# Mutating a minibinder against an FrmR-family regulator

The target was a DNA-binding transcriptional regulator of the FrmR family from Pseudomonadota, possibly a single domain of it. The binding site lay along helices bearing both hydrophobic and charged side chains.

Target sequence: MRKDIKASCQKRLSRIEGQVRGLSKMVDEDRYCIDIVTQISAVRAALRRVEEEVLRDHVSHCVEHAITSGNKTDQREKIAELMAVIGRSDR

Starting 66-residue minibinder: SPKLKRLQKAFEDIFEMVSDGKVSEAIAAAERILEDNKNETQPRIQIVLAIYETLLKSALKIRASQ

Predicted complex (target, then binder):
Amino acid sequence: MRKDIKASCQKRLSRIEGQVRGLSKMVDEDRYCIDIVTQISAVRAALRRVEEEVLRDHVSHCVEHAITSGNKTDQREKIAELMAVIGRSDR
Amino acid sequence: SPKLKRLQKAFEDIFEMVSDGKVSEAIAAAERILEDNKNETQPRIQIVLAIYETLLKSALKIRASQ
């Protein structure tokens, strides 16, 4: 993973950790259920952005190395694995 | 999702084009997918389309370096 992508992901995950702690407090305080569900949706959206960033970095690496290295089979296997992960959540 | 599965298979096929040096063919196929799905709203499909954009960007960079 490129260093700038790693730093971006870590910053986003740190913010998400705060959001989850805030969510736990809302439950403890018996906050209105719609407010809790809305916050859950916000956390899920934030996690999807991290997921997208990680996936973009992996694909960029695989494509760039498929042409410049002799290890094309390894990059094909990594792409197939990535597609399987995305498809798994389709259930 | 049958649409998700079709997009996943097409991505693998387009990646193979890049790996085989068929860079211009890969670019055209990725551009077609992105245009055909420009109004997509489902989050899982949007993630796959973002990956297509990354493949396209990488393939354009490769072609420009040749």
């Amino acid at each position: 993973m490129r260093k700038d992508i790693k730093a971006s992901c870590q910053k986003r995950l740190s913010r998400i950790e705060g959001q989850v702690r805030g969510l736990s407090k809302m439950v403890d305080e018996d906050r209105y259920c719609i407010d809790i569900v809305t916050q859950i949706s916000a956390v899920r959206a934030a996690l999807r952005r991290v997921e997208e960033e990680v996936l973009r970095d992996h694909v960029s690496h695989c494509v760039e190395h498929a042409i410049t290295s002799g290890n094309k089979t390894d990059q094909r296997e990594k792409i197939a694995e990535l597609m399987a992960v995305i498809g798994r959540s389709d259930r | 999702s049958p649409k998700l599965k079709r997009l996943q298979k097409a991505f693998e096929d387009i990646f193979e084009m890049v790996s085989d040096g068929k860079v211009s063919e890969a670019i055209a196929a990725a551009e077609r997918i992105l245009e055909d799905n420009k109004n997509e709203t489902q989050p899982r499909i949007q993630i796959v389309l973002a990956i297509y954009e990354t493949l396209l960007k990488s393939a354009l960079k490769i072609r420009a370096s040749q």

Each step mutated the parent sequence, meaning the best design so far. All structures and effects on binding were computed, and none was checked by experiment.

## Step 1: F15V+R44K

Phe15, in binder helix 1, lay against target Cys62, Val63, Ala66, Gln75, Arg76 and Ile79. Arg44, in helix 3, formed a salt bridge with target Glu51 and hydrogen bonds with Ser89 and the Ile86 backbone.

The double mutant was predicted to bind worse and was dropped. It could not be placed reliably on the target. Valine probably filled less space and lysine offered fewer hydrogen bonds, but either could have been responsible.

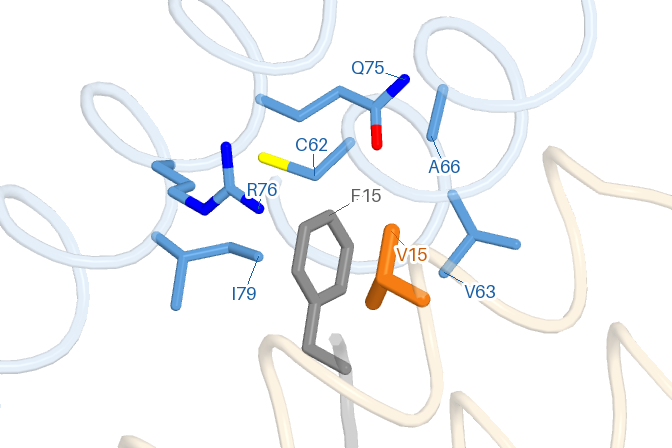
F15V, with the old side chain gray, the new one orange, and target residues including Val63, Ala66 and Ile79 blue. In every panel, a dashed line is a polar contact in that particular model; the description keeps to bonds found in a majority of the models.

## Step 2: L4I+F15L

In helix 1, Leu4 had no consistent target contact, while Phe15 occupied the patch around target Val63 and Ile79.

This pair was computed to be unfavorable, leaving the parent sequence unchanged. No dependable pose emerged. Loss of the aromatic ring was the likelier cause, though the mutations were not separated here.

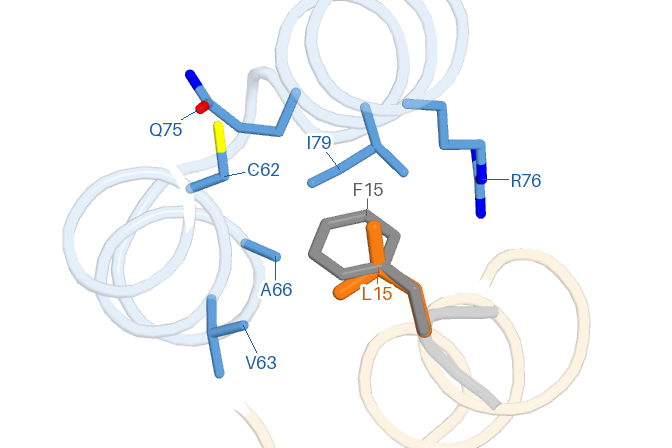
F15L overlaid on the parent pose, near target Cys62, Val63 and Ile79.

## Step 3: S58Y

Ser58, a small residue in binder helix 3, touched target Val63.

By the model, the tyrosine variant was less likely to bind, and it was discarded. Its placement was uncertain, but a large ring may not have fitted so close to the target helix.

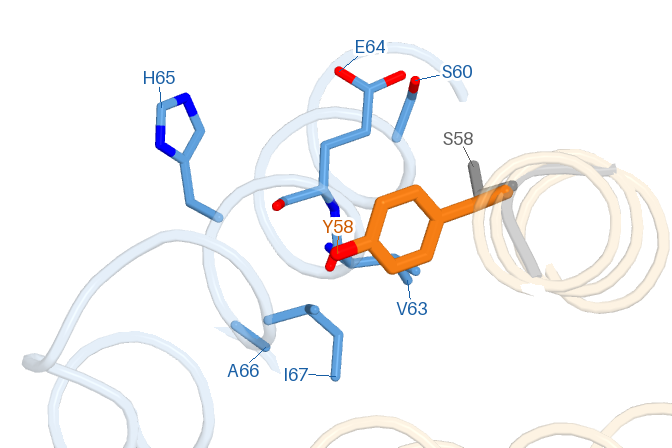
S58Y overlaid on the parent pose, near target Ser60, Val63 and Glu64.

## Step 4: A50E

Ala50 in helix 3 rested against target Glu52, and its backbone hydrogen-bonded to Arg56.

The mutant was predicted to bind worse and was not kept. The model found no convincing arrangement, possibly because the new carboxylate repelled Glu52 or crowded it.

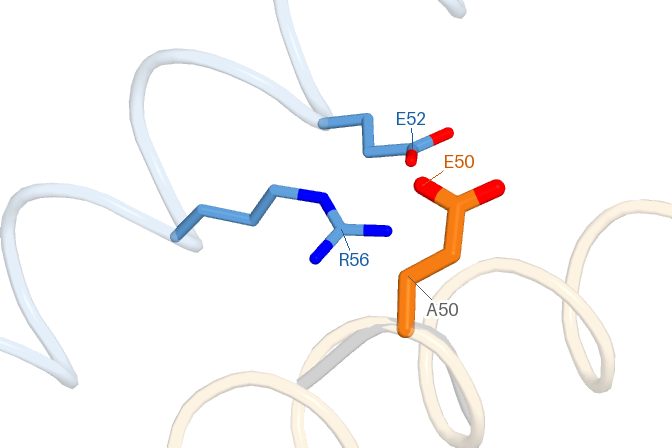
A50E overlaid on the parent pose, beside target Glu52 and Arg56.

## Step 5: S58T

The binder's Ser58 still had target Val63 as its partner.

Threonine was computed to be favorable and entered the parent sequence. It touched Ser60 and Glu64 as well as Val63, suggesting that an extra methyl group filled a small gap. Elsewhere, binder Ile62 reached target Glu64, while binder Arg44 lost its hydrogen bond to Ser89.

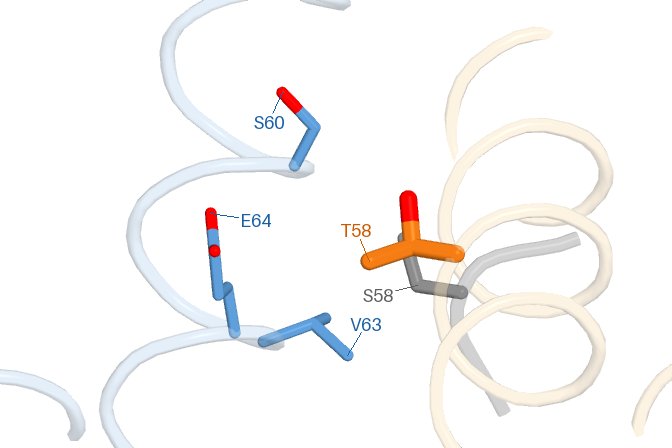
S58T with target Ser60, Val63 and Glu64.

## Step 6: T58H

The newly installed Thr58 sat against target Ser60, Val63 and Glu64.

With histidine, the design was predicted to bind worse, so threonine stayed. His58 touched target Ile67 instead, the binder shifted, and its Phe15 lost contact with Cys62 and Val63. As with tyrosine, a ring seemed too bulky here.

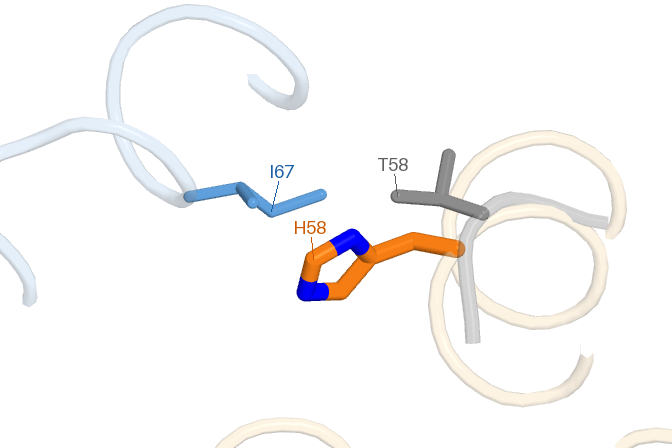
T58H near target Ile67, with the parent binder overlaid on the new pose.

## Step 7: Q8L

Gln8 in helix 1 leaned on target Met83 and hydrogen-bonded to its backbone.

Leucine was computed to be strongly unfavorable and was rejected. It cannot make that side-chain hydrogen bond, but without a trustworthy pose the cause remained unclear.

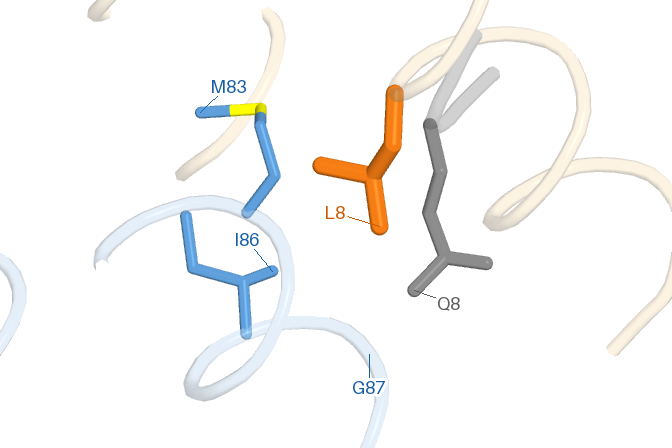
Q8L with target Met83, Ile86 and Gly87.

## Step 8: V48L+I51L

In helix 3, Val48 contacted target Ile86, and Ile51 contacted target Leu55 and Val59.

Predicted binding was about the same, and the pair was not adopted. In a shifted pose, Leu48 met target Met83, and Leu51 met Val59 and Leu82. Binder Phe15 gave up Cys62 and Val63 but gained Ile67. Hydrophobic contacts appeared to have been traded without net benefit.

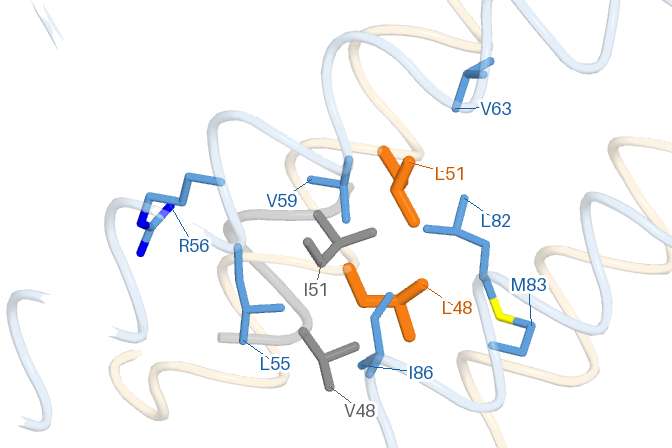
V48L+I51L with target Val59, Leu82, Met83 and Ile86.

## Step 9: R44Y

In the current parent sequence, Arg44 hydrogen-bonded to the backbone of target Ile86.

The model made the tyrosine variant far less likely to bind, so arginine remained. No reliable complex was obtained. Arginine's charge and hydrogen-bonding reach may both have suited a region containing target Glu51 and Asp90.

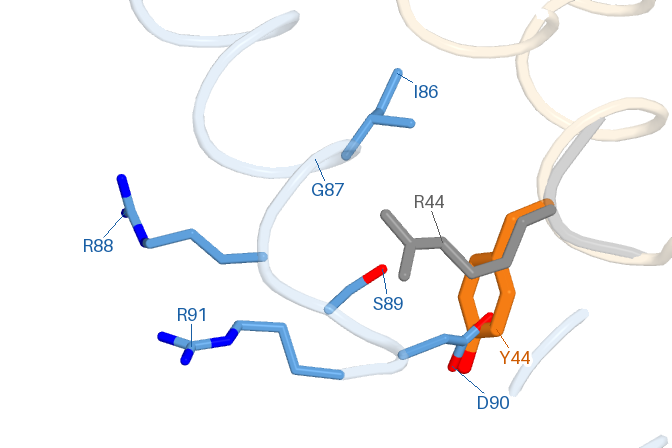
R44Y overlaid on the parent pose, near target Ile86, Ser89 and Asp90.

## Step 10: Q8Y+E53D

Binder Gln8 touched target Met83 and bonded to its backbone, while Glu53 in helix 3 formed a salt bridge with target Arg56.

The combination was computed to be roughly neutral and was not carried forward. Asp53 preserved the bridge. Tyr8 lacked the hydrogen bond but spread across Met83, Ile86 and Gly87. That broader contact may have compensated in a way leucine could not, although E53D complicated the comparison.

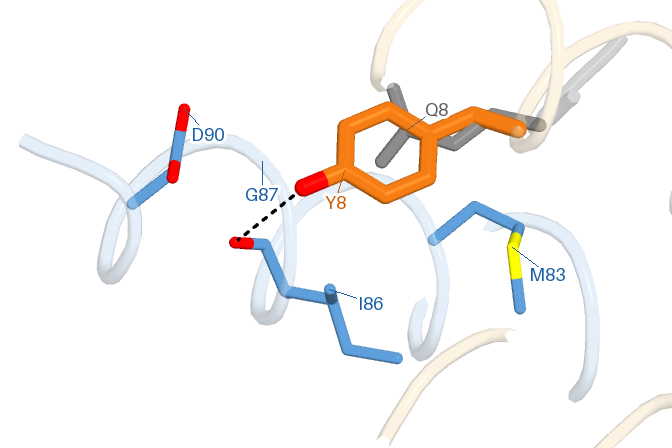
Q8Y with target Met83, Ile86, Gly87 and Asp90.

## Step 11: S19D

Ser19 in helix 1 lay against target Lys72.

The aspartate variant was predicted to bind far worse and was set aside. Its position on the target was unresolved. Despite the nearby lysine, partly burying a carboxylate may have cost more than charge pairing could repay.

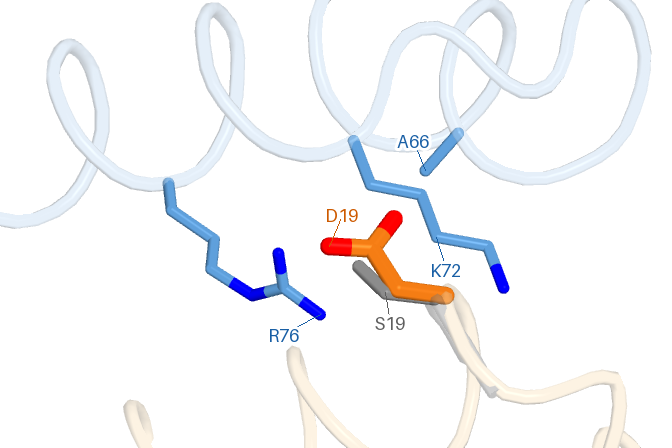
S19D overlaid on the parent pose, near target Ala66, Lys72 and Arg76.

## Step 12: T54E+I62F

In helix 3, Thr54 touched target Arg56, Val59 and Ser60 and hydrogen-bonded to Arg56. Binder Ile62 contacted target Glu64 and Ile67.

This design was predicted to bind better and became the parent sequence. Glu54 kept the same neighbors and formed a salt bridge with Arg56, while Phe62 rested on Ile67. The charge pair, the larger hydrophobic face or both could have helped.

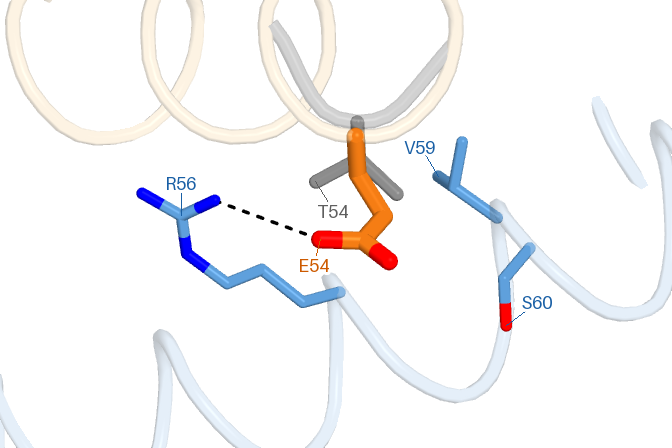
T54E with target Arg56, Val59 and Ser60.

## Step 13: F15L

Binder Phe15, now mutated alone, was surrounded by target Cys62, Val63, Ala66, Gln75 and Ile79.

Leucine made binding less likely, by the model, and phenylalanine was retained. Leu15 kept most of these neighbors but missed Cys62, and binder Gln8 lost its hydrogen bond to Met83. Consistent with steps 1 and 2, the ring appeared to fill this patch better than smaller aliphatic groups.

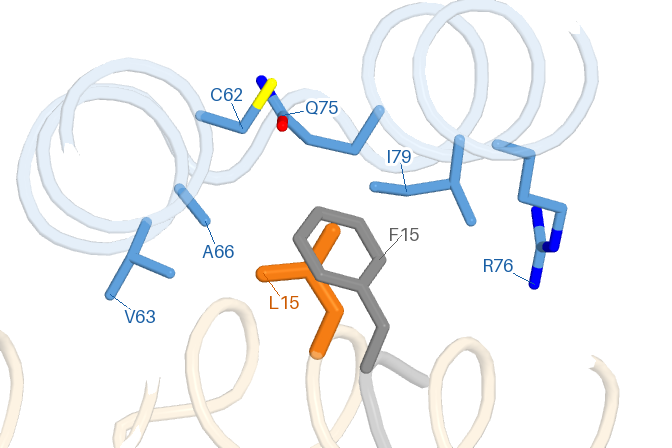
F15L with target Cys62, Val63, Ala66, Gln75 and Ile79.

## Step 14: E16Q

Glu16 in helix 1 lay alongside target Arg76 and formed a salt bridge with it.

The prediction hardly changed, and the parent sequence stood. Gln16 still touched Arg76 without the bridge, and another bridge, between binder Asp20 and target Lys72, also disappeared. These charge pairs apparently contributed little, perhaps because water competed for them.

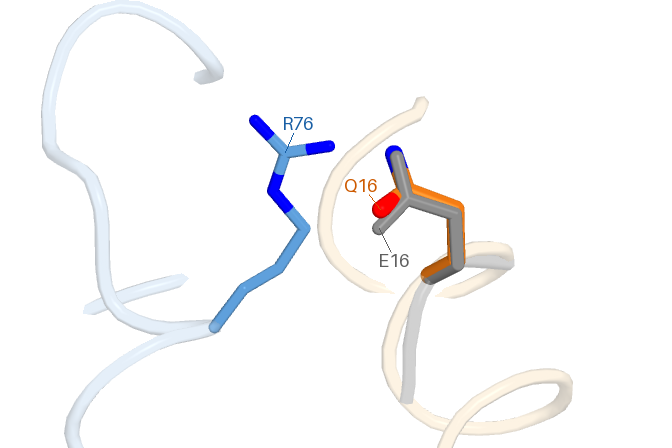
E16Q with target Arg76.

## Step 15: I51L+L55M

In binder helix 3, Ile51 now touched only target Val59, and the binder's Leu55 touched target Val63.

Together the mutations were computed to be favorable, and both were kept. Leu51 reached target Leu55, Arg56 and Val59, while Met55 stayed on Val63. Closer hydrophobic fit was a plausible reason. However, I51L had been neutral alongside V48L in an earlier parent sequence, so it could not be credited alone.

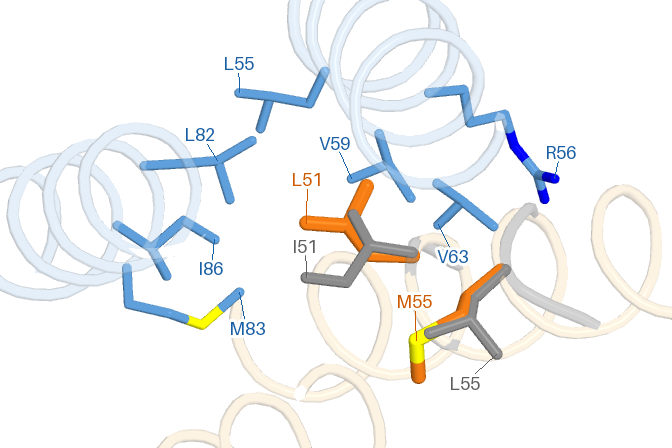
I51L+L55M with target Leu55, Arg56, Val59 and Val63.

## Step 16: S19L

Binder Ser19 touched target Lys72 and hydrogen-bonded to it through the binder backbone.

The leucine variant was predicted to bind better and was adopted. Leu19 contacted target Ala66, Lys72 and Arg76, and Val23 in binder helix 2 reached Ile67. Lysine and arginine have long nonpolar stems, which together with Ala66 may explain why leucine suited this spot and aspartate did not.

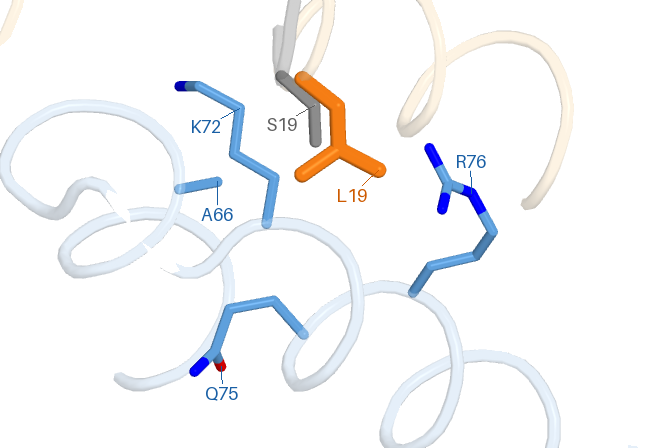
S19L with target Ala66, Lys72, Gln75 and Arg76.

## What the predictions favored

The best design carried S19L+I51L+T54E+L55M+S58T+I62F and was predicted to bind far better than the starting design, with a confidently modeled interface.

Final sequence: SPKLKRLQKAFEDIFEMVLDGKVSEAIAAAERILEDNKNETQPRIQIVLALYEEMLKTALKFRASQ

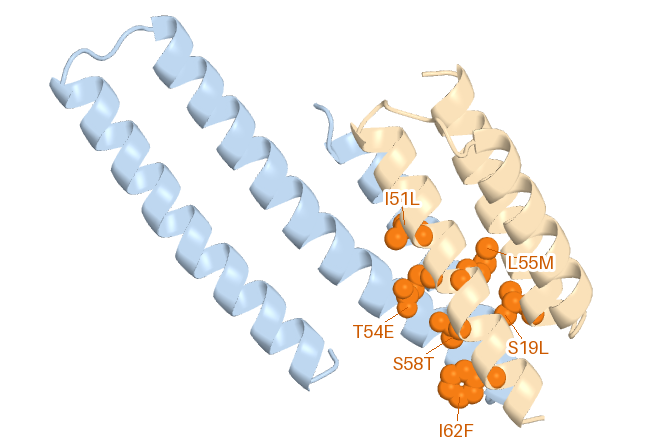
The final complex, with the target pale blue, the binder pale orange and the mutated side chains as orange spheres.

Binder helices 1 and 3 carried most of the interface. On helix 1, the predictions favored aromatic Phe15 against target Cys62, Val63 and Ile79, and hydrophobic Leu19 beside Ala66. Binder Phe11, never mutated, covered target Val59, Ile79 and Met83. Position 8 accepted glutamine, or tyrosine alongside E53D, and position 16 did not need a charge.

On helix 3, they favored Arg44 near target Glu51 and Ile86, small Ala50 opposite Glu52, and compact Thr58 against Val63. Acidic residues at 53 and 54 paired with target Arg56, while binder Leu51, Met55 and Phe62 covered the hydrophobic strip from target Leu55 to Ile67. The gains at binder positions 51, 54, 55 and 62 were seen only with paired mutations.

The predictions argued against shrinking Phe15, placing a ring at 58, introducing an acid at 19 or 50, and using leucine at 8 or tyrosine at 44.